# Designing an antibody against the arginine-rich loop of an ASCH domain-containing protein

The most distinctive residue of this site is an arginine in the middle of an exposed loop, with more basic residues on either side. The target is an ASCH domain-containing protein from Desulfovibrio, and the binder is an antibody Fv with a heavy chain (HC) and a light chain (LC). Nothing here has been measured in a lab: a structure prediction model supplies the structures, and its rating of the interface decides how each effect is called.

Target sequence: MHEKPLFIPLRTRHFADFEAGTKTVEYRQHKRQWNLRNVRVGRRATLSLGYNGGKRLYGVVTSADVRHSSTLPEYDRAAVLECYGGDVELICIGIRLEGNGNGR

Starting design, HC then LC: VH: QVQLQESGAELVRPGASVKLSCKASGYTSTSSDVNWVKQRPGQGLEWIGNIYTYDGDTNYNQKFKDKATLTVDKSSNTAYIQLSSPTSEDSAVYYCTREDDSDEYWGQGTTLTVSA VL: DIQLTQSPALMSASPGEKVTMTCSASSSVYFVYWYQQKPRSSPKPWIYLTSNLESGVPARFSGSGSGTSYSLTISSMEAEDAATYYCQQYDSTSWTFGGGTKLELK

Computed backbone of the complex, before any changes:
């Protein structure tokens, strides 16, 4: 059985940043499915605009590590604080897109 | 708040196929799969399998591969488990579970009774 | 195929006692998860990624372990802690539950 791609649903802003190539790392709280057992270098990734039926980009996990959000650049840390209400332990997921995201 | 509402209790004869449902409501998470868990009276938890809601792909515990069929209806945000040829061994509570980035949600459980 | 063995299957504790229960894996796993279940209720997520308490779980609970050996500890038993506790692990495609430890108030 082939390992399923890591499914990464994204909000509009972050999806657009991946599509443009200006974002290459996704941050998720280190909790539930977002752990180093599931997020492994070499695993395929599907980046989705929203959960259901949205536009998608395809890639590969190129890096995975856990770090505290207080160590992030201010812009990224501010987004974490807004989303989670404080600093949290994150899994940082480096992603390389395979070709352009099939923008057809 | 996300809630998983499972279908009501079922009483079926041996061999009569049955289909149980699990509907998600409230804020829908970014979870990619639904898992199903069986619990016989007074016994532990058994994982049956999962289904990915975005493409319908499934993984089954080998024990249940010929017993259970998992499906999903994305338009109603409802997952289903169909049990073929039920026997008394299938009498149990069936739970569905989903997760988002912050929380794990369990349905209330559906009791299936297969009459002798 | 990983099997989880919980010990003991049944135990009792008086209020104030320290409680420790174990979960042993047949081969090394990365994390275990713990669930609390009371009669006629669905399992409740309790501890995730081995040692992190779910929201609302009292601080008297802790989880620890690595490799093949994991434990759940209650530093001081309270009446509401009487329940059945299940450990769980999952890989990318399957879940495994332990057989459970039933904790009764003595």
């Amino acid at each position: 059985m082939h390992e399923k791609p890591l499914f990464i649903p994204l909000r509009t802003r972050h999806f657009a940043d991946f599509e443009a190539g200006t974002k290459t790392v996704e941050y998720r709280q280190h909790k539930r499915q977002w752990n180093l057992r599931n997020v492994r270098v070499g695993r395929r990734a599907t980046l989705s605009l929203g959960y259901n039926g949205g536009k998608r980009l395809y890639g590969v996990v190129t890096s995975a590590d856990v770090r505290h959000s207080s160590t992030l650049p201010e812009y990224d840390r501010a987004a974490v604080l807004e989303c989670y209400g404080g600093d949290v332990e994150l899994i940082c997921i480096g992603i390389r897109l395979e070709g352009n995201g099939n923008g057809r | 708040q996300v809630q998983l509402q499972e279908s009501g209790a079922e009483l079926v004869r041996p061999g009569a196929s049955v289909k149980l449902s699990c509907k998600a409501s409230g804020y829908t998470s970014t979870s990619s799969d639904v898992n199903w868990v069986k619990q016989r009276p007074g016994q532990g938890l058994e994982w049956i399998g999962n289904i990915y809601t975005y493409d319908g792909d499934t993984n089954y515990n080998q024990k249940f591969k010929d017993k259970a069929t998992l499906t999903v209806d994305k338009s109603s945000n409802t997952a289903y488990i169909q049990l073929s040829s039920p026997t008394s061994e299938d009498s149990a509570v069936y739970y569905c579970t989903r997760e988002d980035d912050s929380d794990e949600y369990w349905g209330q459980g559906t009791t299936l009774t297969v009459s002798a | 195929d990983i099997q989880l063995t919980q010990s003991p299957a049944l135990m009792s504790a008086s209020p104030g006692e320290k409680v420790t229960m174990t979960c042993s894996a047949s081969s090394s796993v990365y994390f275990v998860y713990w669930y609390q279940q009371k009669p006629r209720s669905s399992p409740k997520p309790w501890i995730y990624l081995t040692s992190n308490l779910e929201s609302g779980v009292p601080a008297r609970f802790s989880g620890s372990g690595s490799g093949t050996s994991y434990s759940l500890t209650i530093s001081s038993m309270e009446a509401e802690d009487a329940a059945t506790y299940y450990c769980q692990q999952y890989d990318s495609t399957s879940w495994t539950f332990g057989g459970g430890t039933k904790l009764e108030l003595k």

Numbering runs sequentially along each chain, so it does not match the usual antibody schemes. The arginine is target Arg32. In the starting model, HC Glu99 and Glu104 lie against it, while HC Asp101 forms a salt bridge with target Arg28. HC Asp55 and Asp57 pair with target Lys4, and HC Tyr54 covers target Phe7 and Arg56. On the light chain, Tyr30, Phe31, Tyr48 and Leu49 line the loop from target Arg37 back to His30.

## HC Asn59 to Gly, HC Asp103 to Tyr, LC Phe31 to Met

In the working design, HC Asn59 (CDR-H2) rests on target Met1, HC Asp103 (CDR-H3) has no steady contact, and LC Phe31 (CDR-L1) packs against target Asn35. This step changes all three.

The result is a large predicted loss, so the working design stays. The model offers no trustworthy placement for the new side chains. Losing the aromatic ring at LC 31 may contribute, but the three effects cannot be separated.

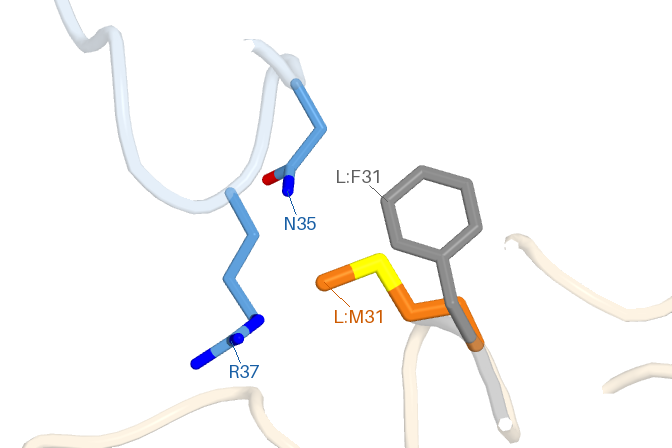
LC Phe31 to Met beside target Asn35 and Arg37, with the old side chain gray, the new one orange, target residues blue, and the variant laid onto the earlier design's pose. These views use one predicted model apiece and draw its polar contacts as dashes; the text counts only contacts that most of the models share.

## HC Tyr54 to Ser, LC Asp91 to Leu

HC Tyr54 (CDR-H2) packs on target Phe7 and Arg56. LC Asp91 (CDR-L3) only grazes target Arg37 and Asn38. The substitutions put a small polar residue at the first position and a greasy one at the second.

Predicted affinity decreases sharply, and neither change is kept. The new contacts cannot be read with confidence. Serine is probably too small to replace the tyrosine's cover, though the leucine may share the blame.

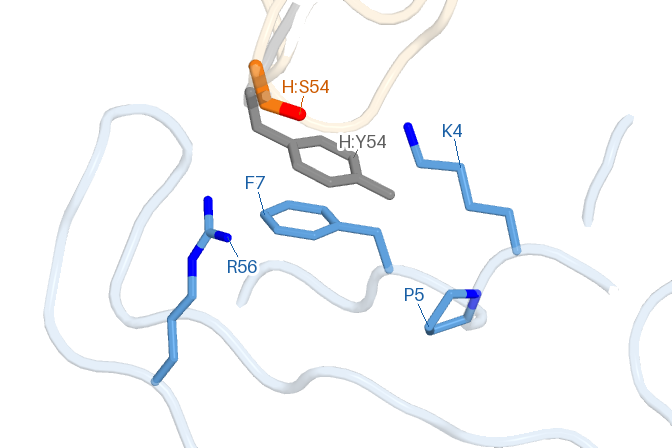
HC Tyr54 to Ser, with target Lys4, Pro5, Phe7 and Arg56.

## HC Tyr52 to Phe, LC Leu49 to Phe

HC Tyr52 (CDR-H2) lies against target Lys4, and LC Leu49 (CDR-L2) against target His30. One substitution removes a hydroxyl; the other swaps a branched aliphatic side chain for a bulkier ring.

Together they bring a large predicted loss, and the working design is unchanged. With no reliable pose, the contacts do not show which substitution is at fault. Extra bulk at LC 49 is one possibility.

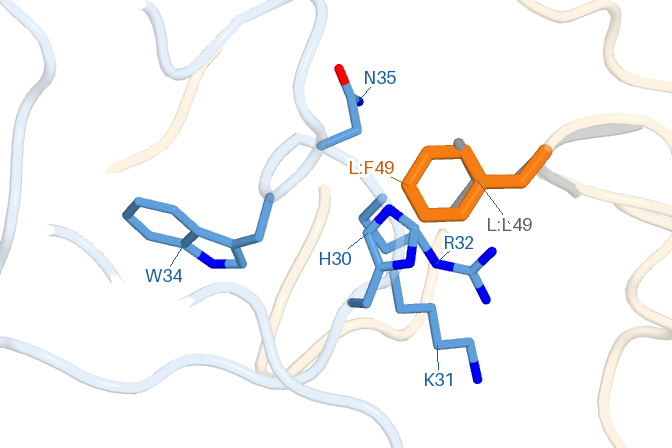
LC Leu49 to Phe, laid onto the earlier design's pose, with target His30, Lys31, Arg32, Trp34 and Asn35.

## HC Asp101 to Gly, LC Tyr48 to Asp

HC Asp101 (CDR-H3) holds a salt bridge with target Arg28. LC Tyr48, a framework residue, packs on target Lys31. Here the heavy chain gives up an acid while the light chain gains one.

The step ends in a large predicted loss and is not carried forward. No new contact can be placed confidently. Glycine cannot supply the charge that paired with Arg28, which likely hurts; the loss of the ring at LC 48 may add to it.

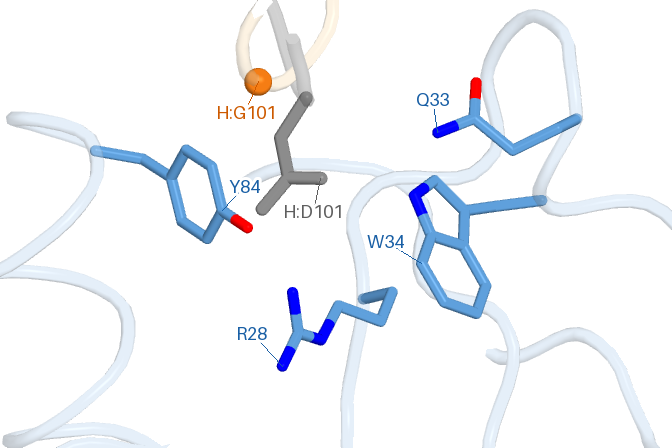
HC Asp101 to Gly, with target Arg28, Gln33, Trp34 and Tyr84.

## HC Tyr54 to Gly, HC Ser102 to Asp

HC Tyr54 still covers target Phe7 and Arg56. HC Ser102 (CDR-H3) makes a hydrogen bond to target Lys31 through its backbone. This step strips the side chain from the first and gives the second a negative charge.

Predicted affinity decreases, plainly but less drastically than in the steps above, and the working design stands. The new residues have no dependable placement. The missing tyrosine ring is a likely contributor, but the aspartate's share is unknown.

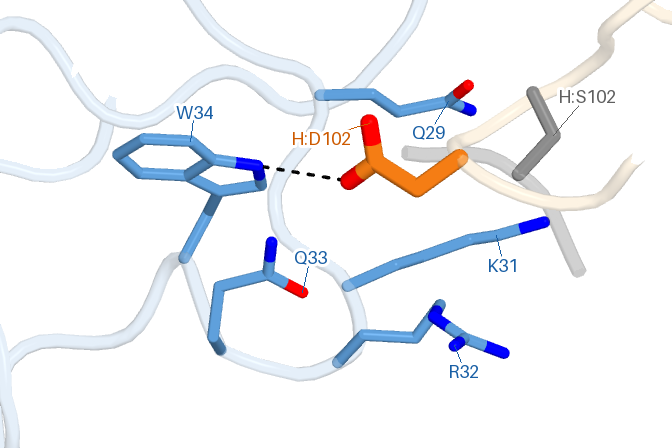
HC Ser102 to Asp, with target Gln29, Lys31, Arg32, Gln33 and Trp34.

## HC Tyr54 to Arg, HC Asp101 to Ser, LC Ser92 to Leu

The first two positions contact target Phe7 and Arg56, and target Arg28, as before. LC Ser92 (CDR-L3) makes only slight contact with target Glu3 and Asn38. The heavy chain gains a positive charge and loses a negative one.

A large predicted loss follows, and nothing is kept. The pose is too uncertain to give new contacts. The shift toward positive charge probably suits this basic surface poorly, though three simultaneous changes prevent a firm assignment.

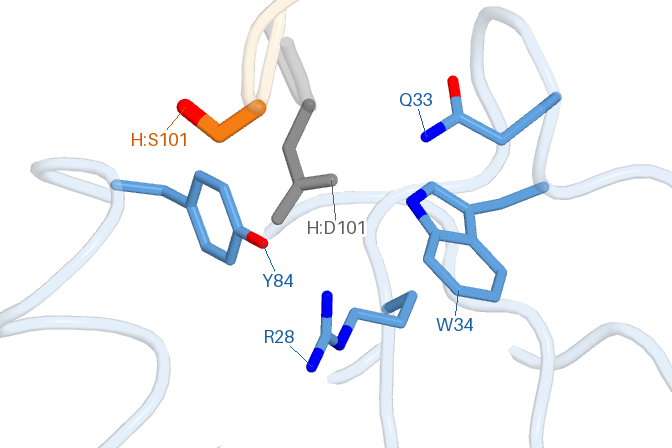
HC Asp101 to Ser, laid onto the earlier design's pose, with target Arg28, Gln33, Trp34 and Tyr84.

## HC Asn59 to Gln, LC Thr93 to Ala

Both residues sit near target Met1: HC Asn59 packs on it, and LC Thr93 (CDR-L3) just reaches it. The substitutions lengthen one side chain and trim the other.

For such modest changes, the predicted loss is large, and the working design remains. The model does not settle on a believable arrangement, and the earlier contacts do not explain so big an effect.

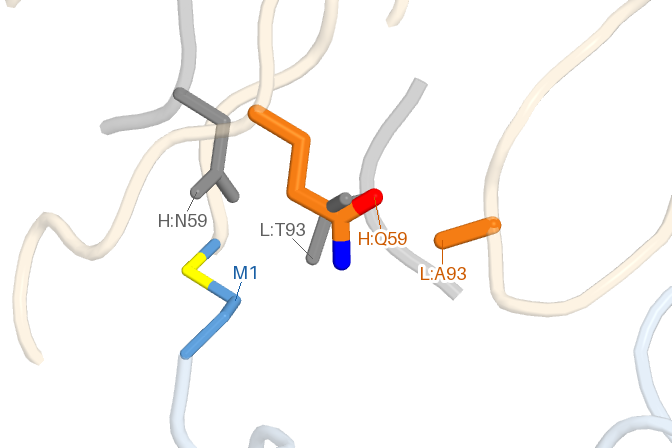
HC Asn59 to Gln and LC Thr93 to Ala, with target Met1.

## HC Asp101 to Ser, HC Ser102 to Asp

This step effectively moves the acid one place along CDR-H3. Before it, HC Asp101 pairs with target Arg28, and the backbone of HC Ser102 bonds to target Lys31.

Predicted affinity falls steeply, and the working design does not change. No confident contacts replace the old ones. The likely reason is that the charge facing Arg28 is lost, and an acid next door does not appear to make up for it.

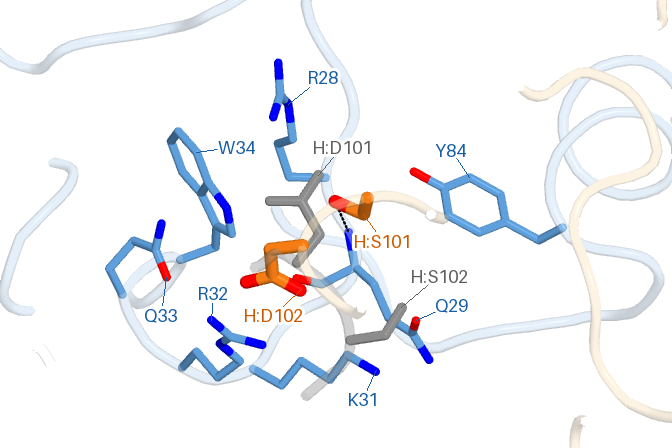
HC Asp101 to Ser and HC Ser102 to Asp, with target Arg28, Gln29, Lys31, Arg32, Gln33, Trp34 and Tyr84.

## HC Ser29 to Gln, HC Ser31 to Ile

Two small serines in CDR-H1 change. HC Ser29 lightly touches target Tyr51, and HC Ser31 gives that same tyrosine a backbone hydrogen bond.

The outcome is a predicted gain, and both substitutions enter the working design. HC Gln29 now packs on target Arg11 and Gly50, while HC Ile31 has only a light contact with Tyr51. The longer glutamine's added reach may help, but the pair is not tested separately.

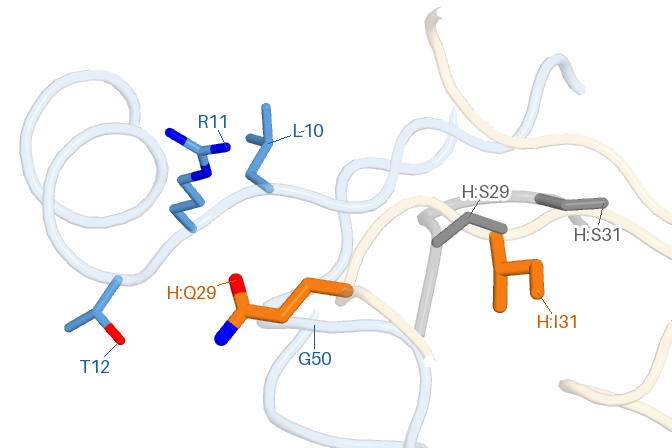
HC Ser29 to Gln and HC Ser31 to Ile, with the old binder laid onto the new pose and target Leu10, Arg11, Thr12 and Gly50 drawn.

## HC Glu99 to Gln, LC Tyr30 to Gln

In the updated design, HC Glu99 (CDR-H3) both packs on target Arg32 and forms a salt bridge with it. LC Tyr30 (CDR-L1) packs on target Arg37. Both become glutamine, which is polar but uncharged.

The model predicts a large loss, so the substitutions are dropped. Their contacts cannot be trusted. Neutral glutamine cannot keep the salt bridge to Arg32, a probable part of the cost, alongside the loss of the LC ring.

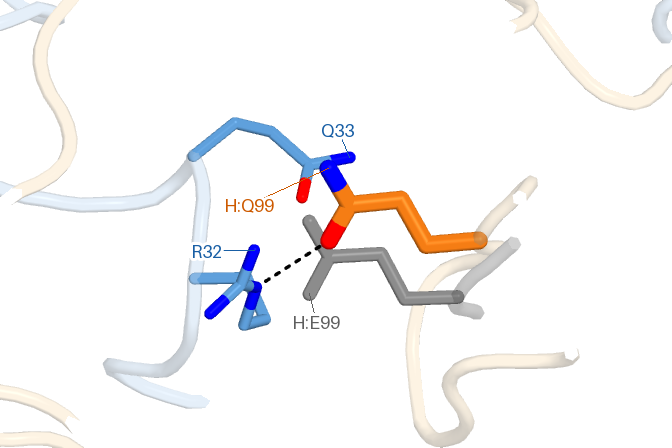
HC Glu99 to Gln, with target Arg32 and Gln33.

## LC Tyr30 to Leu, LC Tyr48 to Arg

These two light-chain tyrosines pack on target Arg37 and Lys31, respectively. One becomes aliphatic, the other positively charged.

Predicted affinity again drops a long way, and the working design holds. There is no reliable new pose. Both positions lose an aromatic ring that lay against a basic residue, which is a reasonable suspect, but neither is isolated.

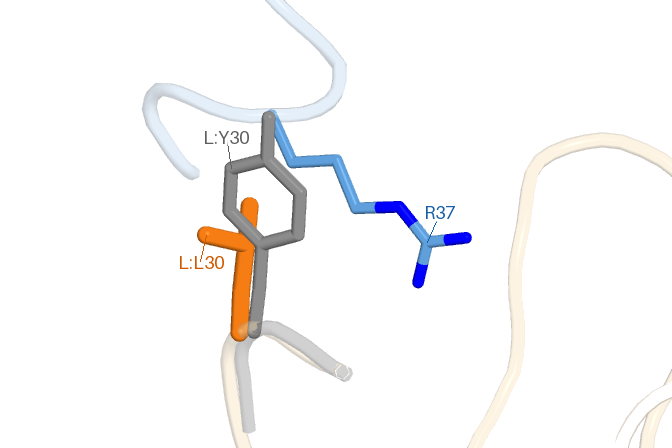
LC Tyr30 to Leu, laid onto the earlier design's pose, with target Arg37.

## HC Ser32 to Tyr, HC Tyr52 to Phe, LC Tyr90 to Asp

HC Ser32 (CDR-H1) slightly touches target Gln33 and Tyr51, and HC Tyr52 packs on target Lys4. LC Tyr90 (CDR-L3) packs on target Arg32, and its side chain hydrogen-bonds to the backbone of target Gln33.

This combination gives a predicted gain, and all three substitutions are carried forward. LC Asp90 forms salt bridges with target Arg32 and Arg37, HC Phe52 moves to target Phe7, and HC Tyr32 makes only light contact with Gln33. LC Phe31 also reaches Arg37, although HC Gln29 and Ser102 lose their packing on Arg11 and Tyr84. An acid facing two arginines is the likeliest help, not a proven one.

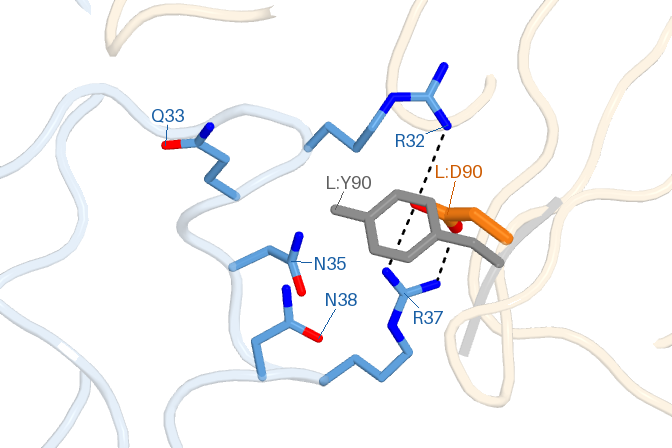
LC Tyr90 to Asp, with target Arg32, Gln33, Asn35, Arg37 and Asn38.

## LC Asn52 to Lys, LC Gln88 to Glu

LC Asn52 (CDR-L2) skims target Glu89, while LC Gln88 (CDR-L3) hydrogen-bonds to target Arg32. Each substitution introduces a charge opposite to that of its target neighbor.

Predicted affinity increases, and both join the working design. LC Lys52 now forms a salt bridge with Glu89, and LC Glu88 one with Arg32; HC Thr53 also gains a hydrogen bond to target Tyr51. Charge matching probably explains the gain, with the split between the two unknown.

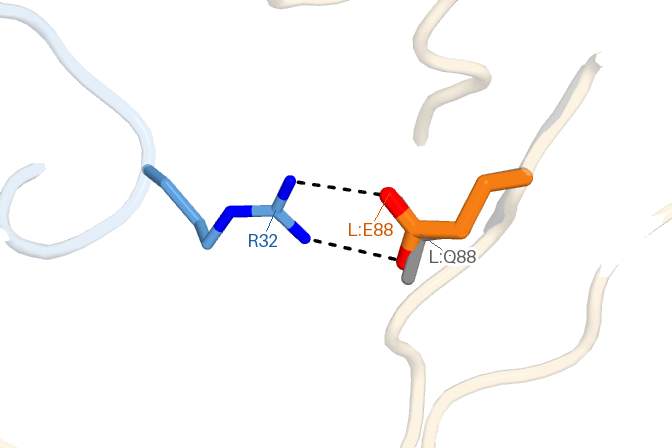
LC Gln88 to Glu, with target Arg32.

## HC Thr53 to Arg, HC Tyr54 to Trp, LC Glu54 to Asp

HC Thr53 (CDR-H2) hydrogen-bonds to target Tyr51. HC Tyr54 packs on target Phe7 and Tyr51, with a backbone hydrogen bond to the latter. LC Glu54 (CDR-L2) forms a salt bridge with target Lys31.

The prediction is essentially level, and the working design is retained. HC Trp54 packs on Lys4, Phe7 and Tyr51, and HC Arg53 packs on Tyr51. LC Asp54 has no steady contact, and HC Thr30 leaves target Pro9. The tryptophan preserves an aromatic surface, which may offset losses elsewhere.

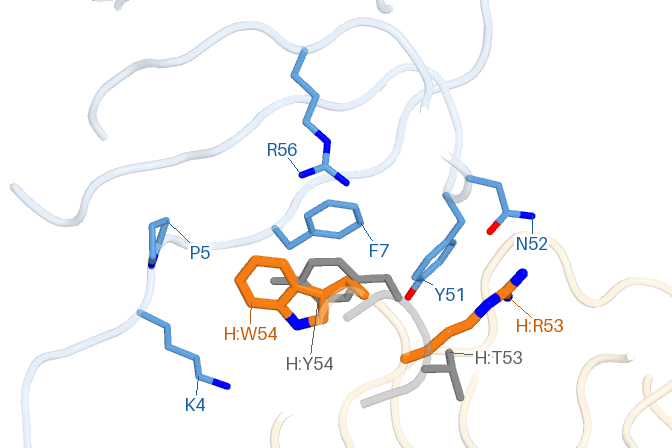
HC Tyr54 to Trp and HC Thr53 to Arg, with target Lys4, Pro5, Phe7, Tyr51, Asn52 and Arg56.

## HC Ile31 to Pro, LC Asp90 to Ile

HC Ile31 lightly touches target Tyr51; LC Asp90 holds salt bridges with target Arg32 and Arg37. The second substitution trades charge for a greasy side chain.

A large predicted loss results, and neither change is adopted. LC Ile90 still packs on both arginines, but without salt bridges, and HC Pro31 has no steady contact. HC Tyr54 gains contacts with Arg56, while LC Asp91 loses its salt bridge with Arg37, HC Thr53 its bond to Tyr51, and HC Thr30 its packing on Pro9. Lost charge pairing is the likely main cost, though the proline is not excluded.

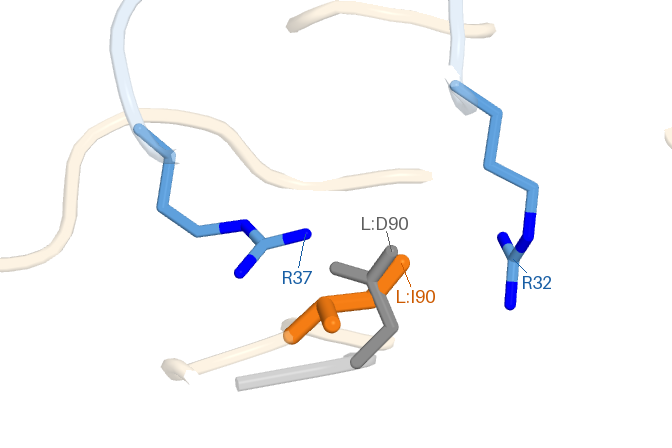
LC Asp90 to Ile, with target Arg32 and Arg37.

## HC Tyr32 to Asn, HC Tyr54 to Val, LC Asp90 to Tyr

HC Tyr32 now packs on target Pro9, Gln33 and Tyr51 and hydrogen-bonds to target Arg28. HC Tyr54 covers Phe7 and Tyr51, and LC Asp90 pairs with Arg32 and Arg37. This step removes both heavy-chain rings and returns LC 90 to its starting residue.

The predicted loss is large, leaving the working design as it was. HC Asn32 and Val54 each pack only on Phe7. LC Tyr90 packs on Arg32 and hydrogen-bonds to its backbone and to target Asn38, but the salt bridges vanish, including that of LC Asp91 with Arg37. Less aromatic cover and less negative charge both plausibly contribute.

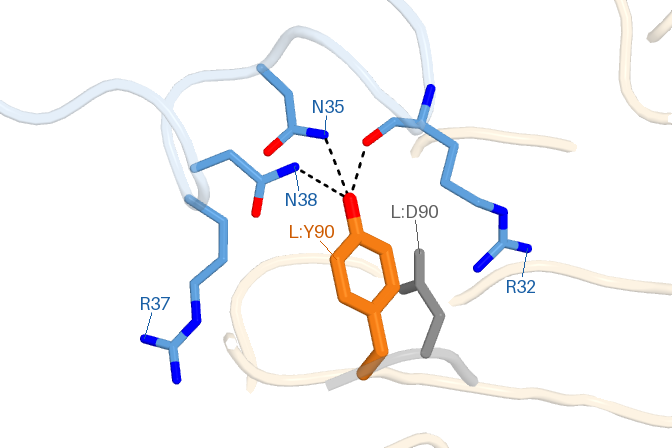
LC Asp90 to Tyr, with target Arg32, Arg37, Asn35 and Asn38.

## The final design

The best design overall is the working design that emerges from LC Asn52 to Lys and LC Gln88 to Glu. It also carries HC Ser29 to Gln, Ser31 to Ile, Ser32 to Tyr and Tyr52 to Phe, plus LC Tyr90 to Asp. Its predicted gain over the start is large, and its modelled interface is confident.

Final sequence, HC then LC: VH: QVQLQESGAELVRPGASVKLSCKASGYTQTIYDVNWVKQRPGQGLEWIGNIFTYDGDTNYNQKFKDKATLTVDKSSNTAYIQLSSPTSEDSAVYYCTREDDSDEYWGQGTTLTVSA VL: DIQLTQSPALMSASPGEKVTMTCSASSSVYFVYWYQQKPRSSPKPWIYLTSKLESGVPARFSGSGSGTSYSLTISSMEAEDAATYYCEQDDSTSWTFGGGTKLELK

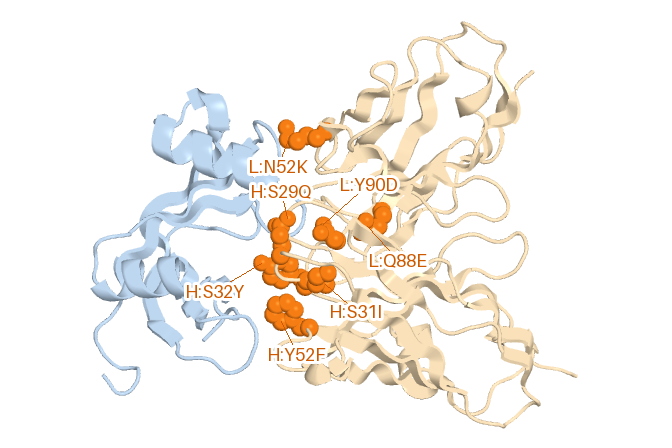
The whole final complex, with the target pale blue, the binder pale orange, and side chains that differ from the start shown as orange spheres.

## What this target wants from a binder

The predictions favor acids around the basic loop. In the final model, HC Glu99 and Glu104 and LC Glu88 and Asp90 all pair with target Arg32; LC Asp90 and Asp91 pair with Arg37, and HC Asp101 with Arg28. Neutral replacements at HC 99, HC 101 and LC 90 all appear in steps with large losses, always alongside other changes. Placement matters too: HC Ser102 to Asp never appears in a gain. Where the target is itself acidic, at Glu89, a lysine at LC 52 fits.

HC 54 favors an aromatic side chain over target Phe7 and Tyr51. Serine, glycine, arginine and valine all accompany losses, while tryptophan roughly holds level. Tyrosines at LC 30 and LC 48 also look worth keeping, since every replacement tried there comes with a large loss. HC 52 is less clear: phenylalanine appears in one losing combination and one winning one.

The predictions advise against removing acids that face arginines, stripping rings from HC 54, or casually altering HC Asn59, whose replacements both coincide with losses the contacts do not explain. Because every step combines substitutions, testing them singly would be the most useful next check.